# Reading a nanobody interface on a Methanocella transcriptional regulator

The surface this nanobody covers is one face of the target's C-terminal helix, together with the nearby N-terminal stretch, where a loop runs into a short helix. The target is a transcriptional regulator from Methanocella, or possibly one domain of it.

Target sequence: MAEATVEELAGYVSGSVKRKQIVDVLNKNGSETFEALGKLTRTPRNMLEKVLKDMLEKGVIKKQNDAYALTENGVAVVNVLHSMR

Starting nanobody: QVQLQESGGGLVMTGGSLRLSCAVSGRTDGGFVVAWFRQAPGKEREFVSGMFWAGGNTYSADSVKDRFTISRDKTKNTVYLQMNSLKPEDTAVYYCAAFLLGKLVRISRPEDYDYWGQGTQVTVSS

Structure prediction before any mutation:
Amino acid sequence: MAEATVEELAGYVSGSVKRKQIVDVLNKNGSETFEALGKLTRTPRNMLEKVLKDMLEKGVIKKQNDAYALTENGVAVVNVLHSMR
Amino acid sequence: QVQLQESGGGLVMTGGSLRLSCAVSGRTDGGFVVAWFRQAPGKEREFVSGMFWAGGNTYSADSVKDRFTISRDKTKNTVYLQMNSLKPEDTAVYYCAAFLLGKLVRISRPEDYDYWGQGTQVTVSS
Repeated sequence: MAEATVEELAGYVSGSVKRKQIVDVLNKNGSETFEALGKLTRTPRNMLEKVLKDMLEKGVIKKQNDAYALTENGVAVVNVLHSMR
Repeated sequence: QVQLQESGGGLVMTGGSLRLSCAVSGRTDGGFVVAWFRQAPGKEREFVSGMFWAGGNTYSADSVKDRFTISRDKTKNTVYLQMNSLKPEDTAVYYCAAFLLGKLVRISRPEDYDYWGQGTQVTVSS
């Protein structure tokens, strides 16, 4: 089993409108609570819970207290996606 | 092939300031990270501060985050480390290091950096 790469994580993020929206919000704002993410991305609670859980497991985001932020690899993904434009 | 050249080291008194420069040249397409590491005699290299070149996102070790600031000038392809409120324990050889984005990032892990400068000595006296 090969280790994940930043390019593979970038494909994971860019392959979902909601994952991309969440990543962009966290990159711009630094960190946001669950409720704020729901408002800023206009994402229903049920969907947001599932998306965030998956993104946590992929190592793109981290949770500290009641806020979410990008991990180092989440930031790397943003940098790769932006360098591709 | 990325090449890194540090400059700006020297002798400074406790409480003083110093700015290190790291000139970056070579192939840097695909994004990259540049970081400063330091090594005092008898100690392992330790992460000081690093940044993602394209987005400008920065990271610093807790021991220096209130005193040191990493930055870059894209027109000069240069990364800087502004060191304020220097202490004798900051005395070390400071290295600029880089890696191209590819494998998952562990920005503070020196083993993941592929390119290293030759180092510049910083000495902080009482």

Every structure and outcome here is a computed prediction, and none has been checked by experiment. Numbering runs sequentially along each chain rather than following an antibody scheme. All mutations are in the binder, and each candidate is built on and compared with the incumbent, the best design so far.

## 1. Position 107 in CDR3

With I to Y at position 107, is the predicted binding stronger or weaker than the incumbent's?

Result: Much weaker. The binder's I107 rests against the target's E72 and hydrogen-bonds to it through the backbone. With tyrosine, no reliable pose emerges. The larger ring may displace the backbone that makes this bond. I107 stays.

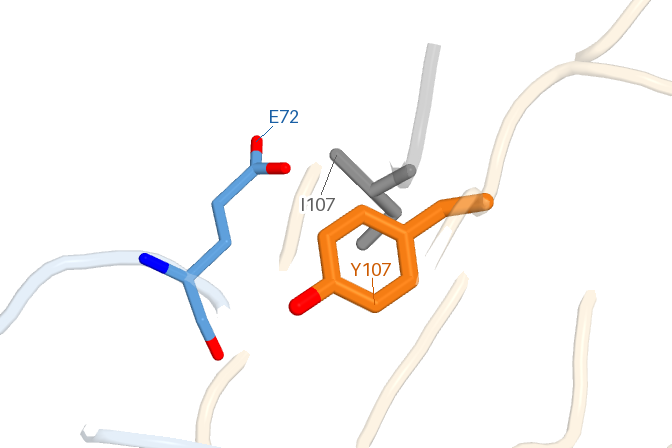
I to Y at position 107 beside the target's E72, with the old side chain gray, the new one orange and target residues blue. These views use one predicted model apiece and draw its polar contacts as dashes; the text follows the consensus of the predictions, so the two can differ.

## 2. Positions 104 and 105 in CDR3

Would L to V at position 104, with V to T at position 105, improve the binder?

Result: Probably not; it looks far worse. The binder's L104 lies against the target's A4, T5, V6, L9 and N73, while V105 makes a backbone hydrogen bond to N73. The candidate shortens one side chain, makes the other polar, and cannot be placed with confidence. Neither mutation can be blamed separately, and both are dropped.

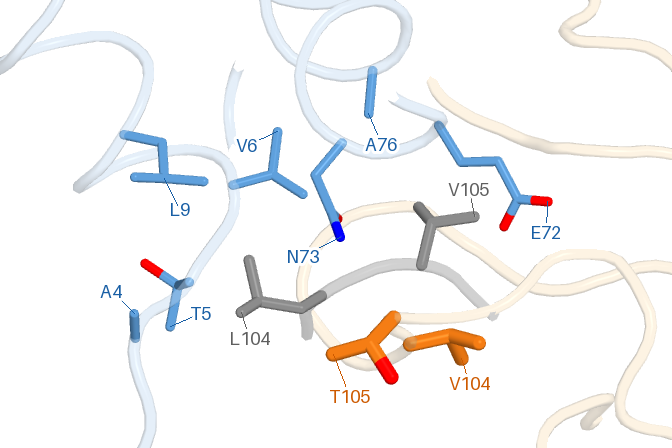
L to V at 104 and V to T at 105, laid onto the earlier pose near the target's V6, L9, N73 and A76.

## 3. Positions 59 in CDR2 and 104 in CDR3

Would the binder be expected to bind better or worse after Y to L at position 59 and L to Q at position 104?

Result: Far worse, apparently. The binder loses the ring that Y59 lays on the target's E72, and gains a polar amide where L104 meets the target's greasy V6 and L9. Either could explain why the pose becomes uncertain. The incumbent stands.

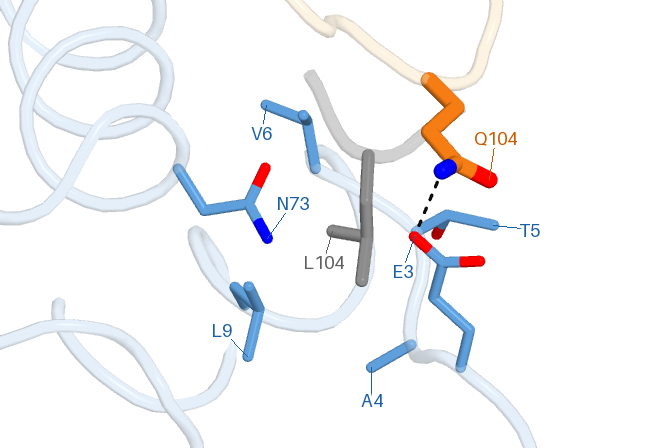
L to Q at position 104, with the target's E3 through V6, L9 and N73.

## 4. Position 103 in CDR3

Is the candidate with K to Y at position 103 predicted to be a stronger or weaker binder?

Result: Weaker. The binder's K103 only grazes the target's V6, yet tyrosine leaves no dependable pose. So little contact does not explain the loss, though charge or loop shape might. K103 stays.

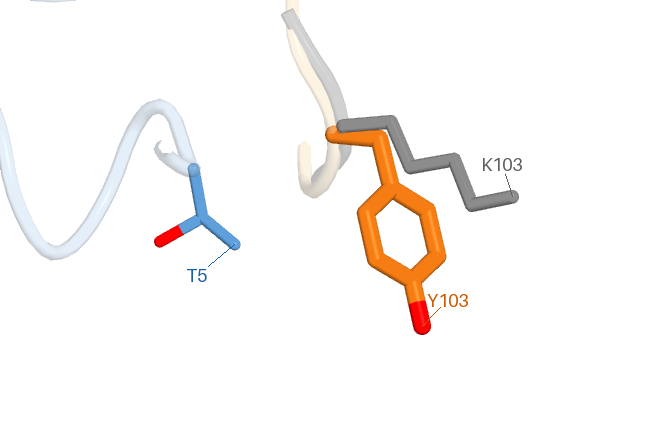
K to Y at position 103, next to the target's T5.

## 5. Position 104 in CDR3

Would L to G at position 104 make the binder better?

Result: Probably not; it looks much worse. Glycine removes the whole side chain that sits against the target's N-terminal stretch and N73, and the binder finds no settled placement. Glycine also loosens a backbone, so the cost may come from lost packing, a floppier CDR3, or both. The mutation is discarded.

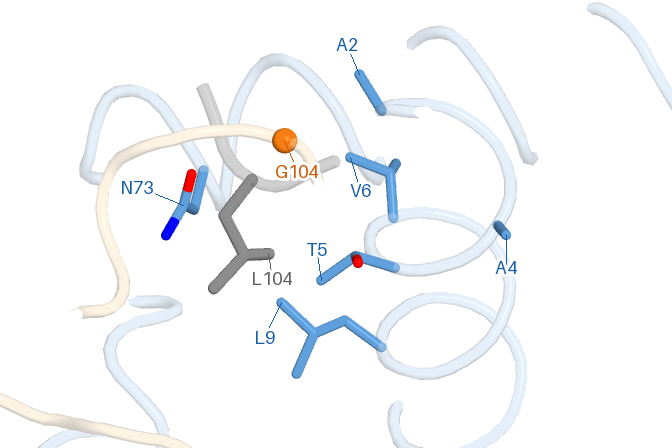
L to G at position 104, among the target's A4, T5, V6, L9 and N73.

## 6. Positions 57 and 59 in CDR2

Is binding predicted to be better or worse after N to D at position 57 and Y to F at position 59?

Result: Far worse. The binder's N57 touches the target's V75 and hydrogen-bonds to N79, while Y59 leans on E72. Aspartate replaces a hydrogen-bond donor with a negative charge, and phenylalanine lacks tyrosine's hydroxyl. With no trustworthy pose, their effects cannot be separated. Neither is kept.

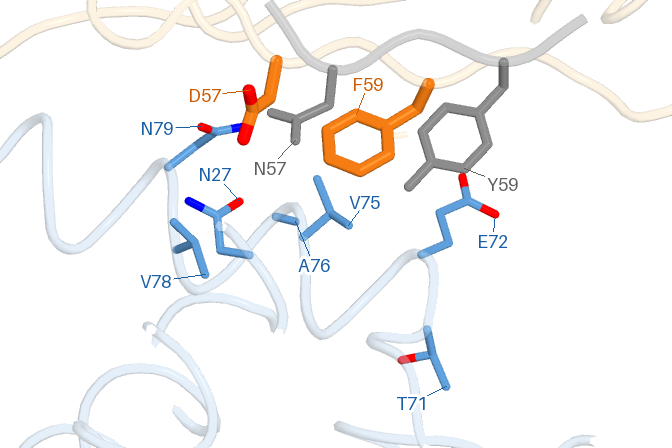
N to D at 57 and Y to F at 59, facing the target's N27, E72, V75 and N79.

## 7. Positions 30 in CDR1 and 55 in CDR2

Do G to D at position 30 and G to L at position 55 give a stronger or weaker predicted binder than the incumbent?

Result: Much stronger. The binder's G55 offers only a backbone hydrogen bond to the target's N79. L55 keeps that bond and adds packing against V78, N79 and H82, while the binder's neighbouring A54 also settles onto N79. At position 30, previously without steady contact, aspartate just reaches the target's S83.

Leucine covering more of the helix is a plausible source of the gain, but the mutations arrive together and neither earns sole credit. Both pass into the new incumbent.

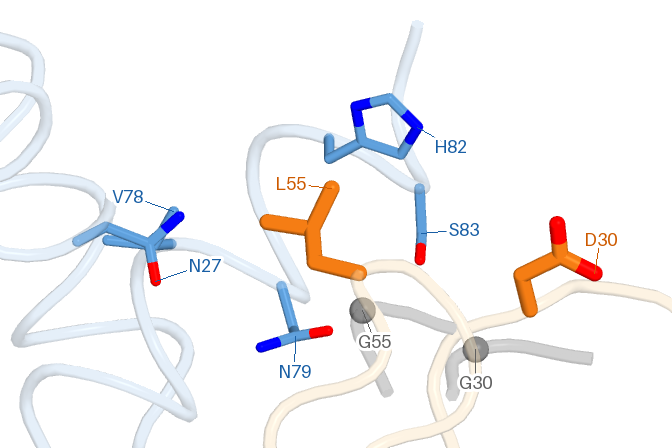
G to L at 55 and G to D at 30, with the target's V78, N79, H82 and S83.

## 8. Position 104 in CDR3

Would L to V at position 104, on its own, improve the new incumbent?

Result: Probably, yes. The binder's L104 contacts the target's A4, T5, V6 and N73, whereas V104 rests on E3 instead. Elsewhere, the binder's G102 gains a backbone-to-backbone hydrogen bond with the target's E7, and its L101 and V105 close onto A76.

A compact, branched side chain may let the loop seat more snugly while still giving support that glycine cannot. The same mutation appears in candidate 2, but with a second change and on a different background. V104 is carried forward.

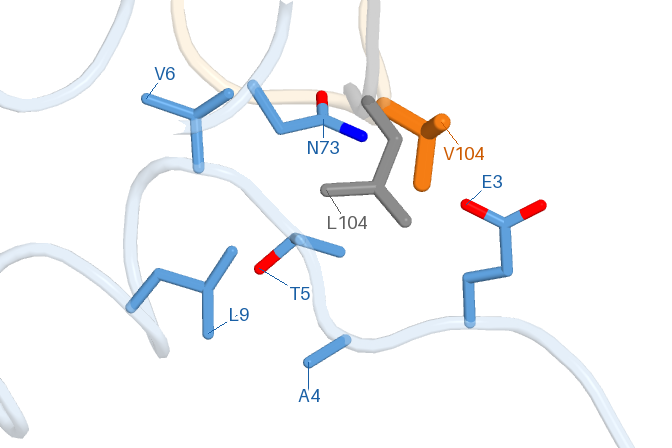
L to V at position 104, beside the target's E3 through V6, L9 and N73.

## 9. Position 52 in CDR2

Would the binder be expected to bind better or worse after F to D at position 52?

Result: Much worse. The binder's F52 covers the target's V75, A76 and N79, and with aspartate the pose is unresolved. A small charged group probably suits this largely nonpolar patch poorly, since it must shed water and covers little in return. F52 stays.

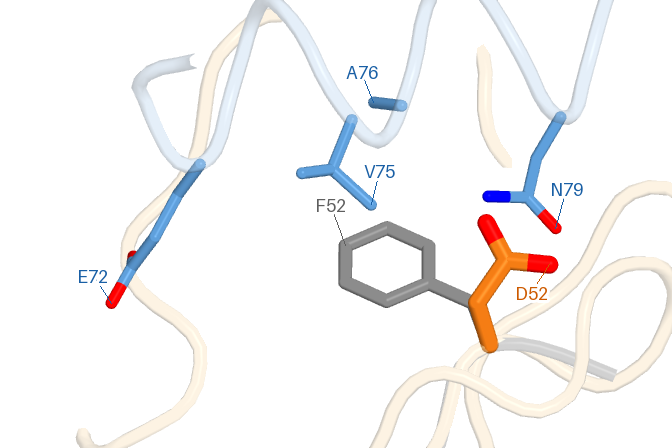
F to D at position 52, laid onto the earlier pose by the target's V75, A76 and N79.

## 10. Positions 52 in CDR2 and 105 in CDR3

With F to I at position 52 and V to L at position 105, is predicted binding stronger or weaker?

Result: Far weaker. The binder's F52 and V105 both touch the target's A76, and V105 also bonds to N73 through its backbone. The replacements remain hydrophobic, yet no convincing pose forms. Shape seems to matter at one or both positions. The incumbent is unchanged.

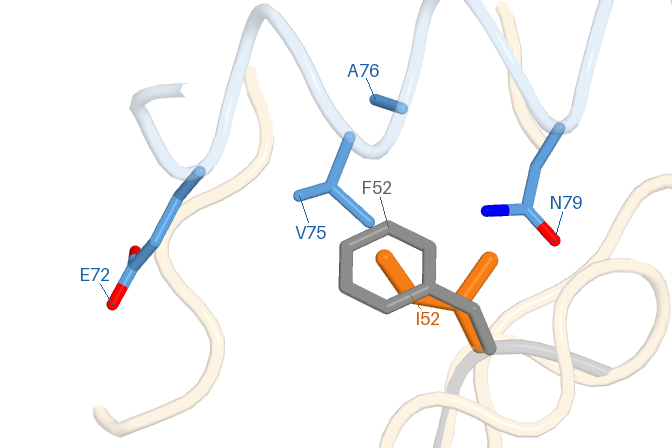
F to I at position 52, overlaid on the earlier pose with the target's V75, A76 and N79.

## 11. Positions 56 in CDR2 and 101 in CDR3

Would G to S at position 56, with L to F at position 101, make the binder better?

Result: Probably not; it looks far worse. The binder's G56 skims the target's N79, and L101 fits against A76 and V80. The candidate's placement is uncertain. Serine could restrict the CDR2 turn, or phenylalanine could crowd the helix. Both are dropped.

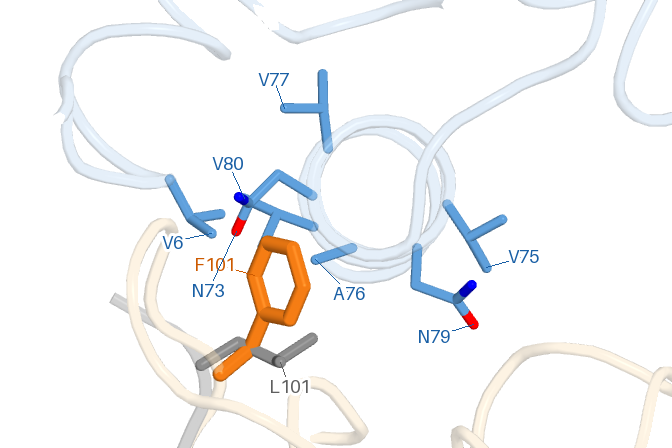
L to F at position 101, laid onto the earlier pose near the target's V6, A76 and V80.

## 12. Position 31 in CDR1

Is binding predicted to be better or worse after G to R at position 31?

Result: Better. The binder's G31 hardly reaches the target's S83, but R31 lies against both V80 and S83. Arginine's long hydrocarbon stem can cover nonpolar surface while its charged tip stays in water, which may explain the gain without a salt bridge. Although the binder's L101 loses contact with the target's A76, this candidate becomes the incumbent.

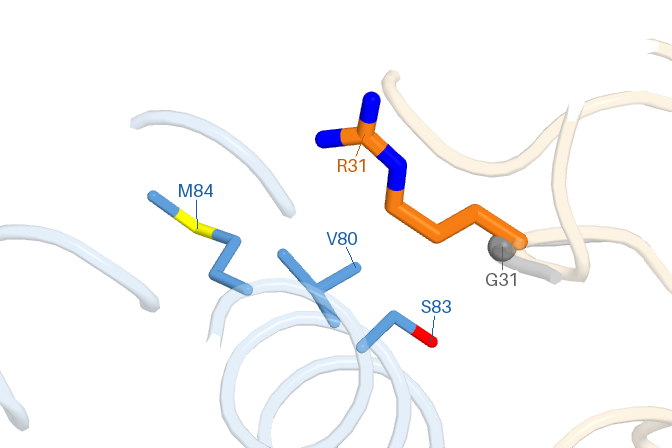
G to R at position 31, alongside the target's V80, S83 and M84.

## 13. Positions 52 and 55 in CDR2

Do F to K at position 52 and L to Y at position 55 give a stronger or weaker predicted binder?

Result: Much weaker. In the incumbent, F52 and L55 cover the target's helix from V75 to H82. The candidate docks differently. Its K52 touches the target's N29, hydrogen-bonds to the backbone of N29 and S31, and forms a salt bridge with E32. Its Y55 hydrogen-bonds to the target's D24 and lies against D24, V25 and K28.

These new polar contacts apparently cannot make up for the original fit. Neither mutation is kept.

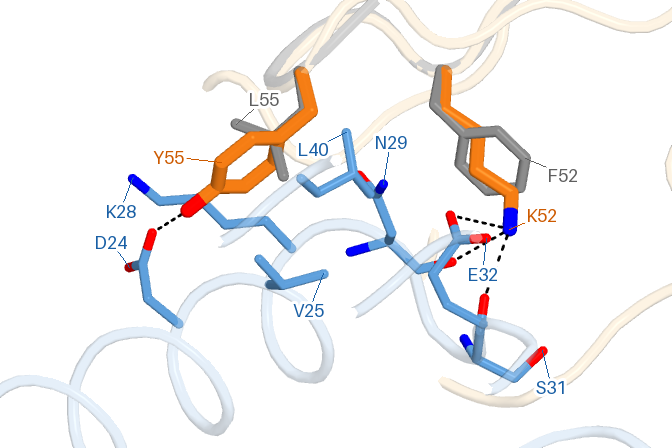
L to Y at 55 and F to K at 52, with the old binder laid onto the new pose by the target's D24, K28, N29 and E32.

## 14. Position 104 in CDR3

Would V to R at position 104 improve the binder?

Result: Probably not; it looks worse. The binder's V104 touches the target's E3. R104 forms a salt bridge with E3, hydrogen-bonds to N73 and the backbone of A4, and also lies along T5 and L9. These richer contacts do not explain the decline. Immobilizing a long side chain and stripping its water may cost more than the bonds repay. V104 stays.

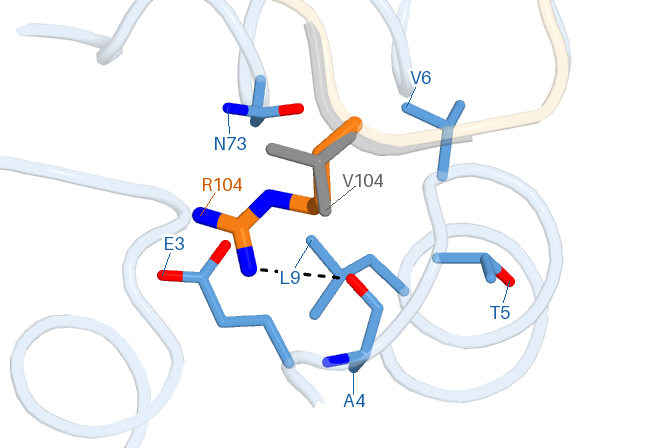
V to R at position 104, among the target's E3, A4, T5, L9 and N73.

## 15. Position 52 in CDR2

Would the binder be expected to bind better or worse after F to L at position 52?

Result: Far worse, apparently. Leucine keeps the position nonpolar, but the pose over the target's V75, A76 and N79 is no longer secure. Together with the other substitutions here, this suggests that the patch needs the breadth of the flat ring as well as its greasiness. F52 is retained.

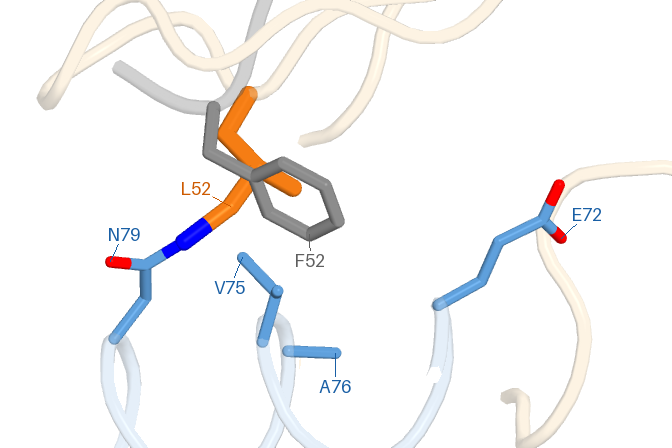
F to L at position 52, facing the target's E72, V75, A76 and N79.

## 16. Position 105 in CDR3

With V to T at position 105 alone, is predicted binding stronger or weaker than the incumbent's?

Result: Far weaker. The binder's V105 bonds to the target's N73 through its backbone, which threonine could also do, yet no reliable pose remains. Trading a methyl for a hydroxyl may put an unpartnered polar group near the target's A76. This mutation might also account for candidate 2, although the background differs. V105 stays.

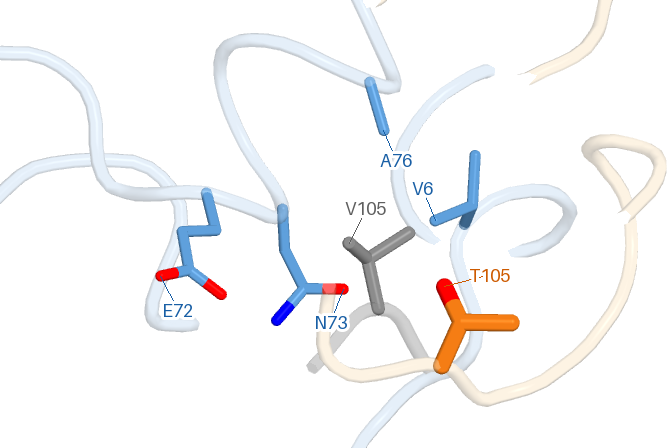
V to T at position 105, laid onto the earlier pose near the target's V6, E72, N73 and A76.

## 17. Position 57 in CDR2

Would N to T at position 57 make the binder better?

Result: Probably not; it looks much worse. The incumbent's N57 hydrogen-bonds to the target's N27 and N79 and touches V75. T57 keeps the V75 contact but loses the bonds. Asparagine's amide seems to supply the needed reach along with both a donor and an acceptor, which would also fit the aspartate result in candidate 6. N57 stays.

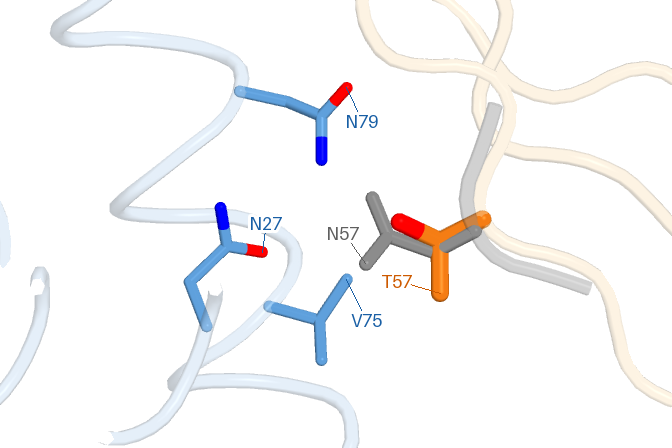
N to T at position 57, with the target's N27, V75 and N79.

## 18. Positions 103 and 106 in CDR3

Is binding predicted to be better or worse after K to R at position 103 and R to K at position 106?

Result: Far worse. The binder's K103 brushes the target's T5, V6 and N73, and R106 brushes E3 and E72. Both mutations preserve charge, yet the candidate cannot be placed reliably. Such light contacts leave the loss unexplained. The incumbent stands.

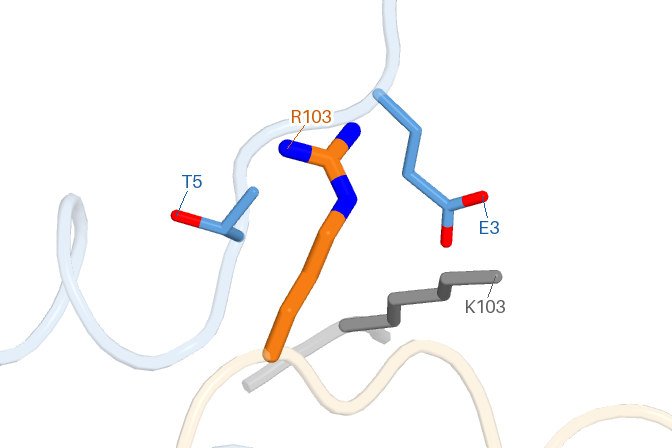
K to R at position 103, near the target's E3 and T5.

## The final design and what the target favors

The best design is candidate 12, which carries G to D at position 30, G to R at 31, G to L at 55 and L to V at 104. It is predicted to bind far better than the starting nanobody, with a confidently modelled interface in which its D30 hydrogen-bonds to the target's S83.

Final sequence: QVQLQESGGGLVMTGGSLRLSCAVSGRTDDRFVVAWFRQAPGKEREFVSGMFWALGNTYSADSVKDRFTISRDKTKNTVYLQMNSLKPEDTAVYYCAAFLLGKVVRISRPEDYDYWGQGTQVTVSS

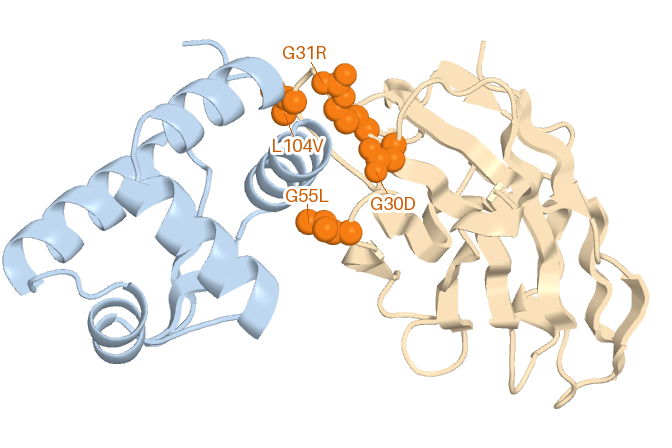
The whole final complex, with the target pale blue, the binder pale orange and side chains that differ from the start as orange spheres.

Along the target's C-terminal helix, the predictions favor the binder's aromatic F52 over V75, A76 and N79, and its amide N57 bridging N27 and N79. They also favor extending coverage toward the helix's end, with the binder's R31 on V80 and S83, and its L55 on V78, N79 and H82, a gain seen only together with D30. The binder's Y59 on E72 and L101 on V80 are reasonable to keep, though neither is tested alone.

In CDR3, the predictions favor preserving backbone hydrogen bonds: from the binder's G102 to the target's V6 and E7, from V105 to N73, and from I107 to E72. Compact, branched, nonpolar side chains at 104, 105 and 107 appear to support that arrangement.

The predictions argue against losing the ring at 52 or the amide at 57, and against glycine or arginine at 104, a hydroxyl at 105, or tyrosine at 103 or 107. On this surface, neither a conservative swap nor an added salt bridge can be assumed to help.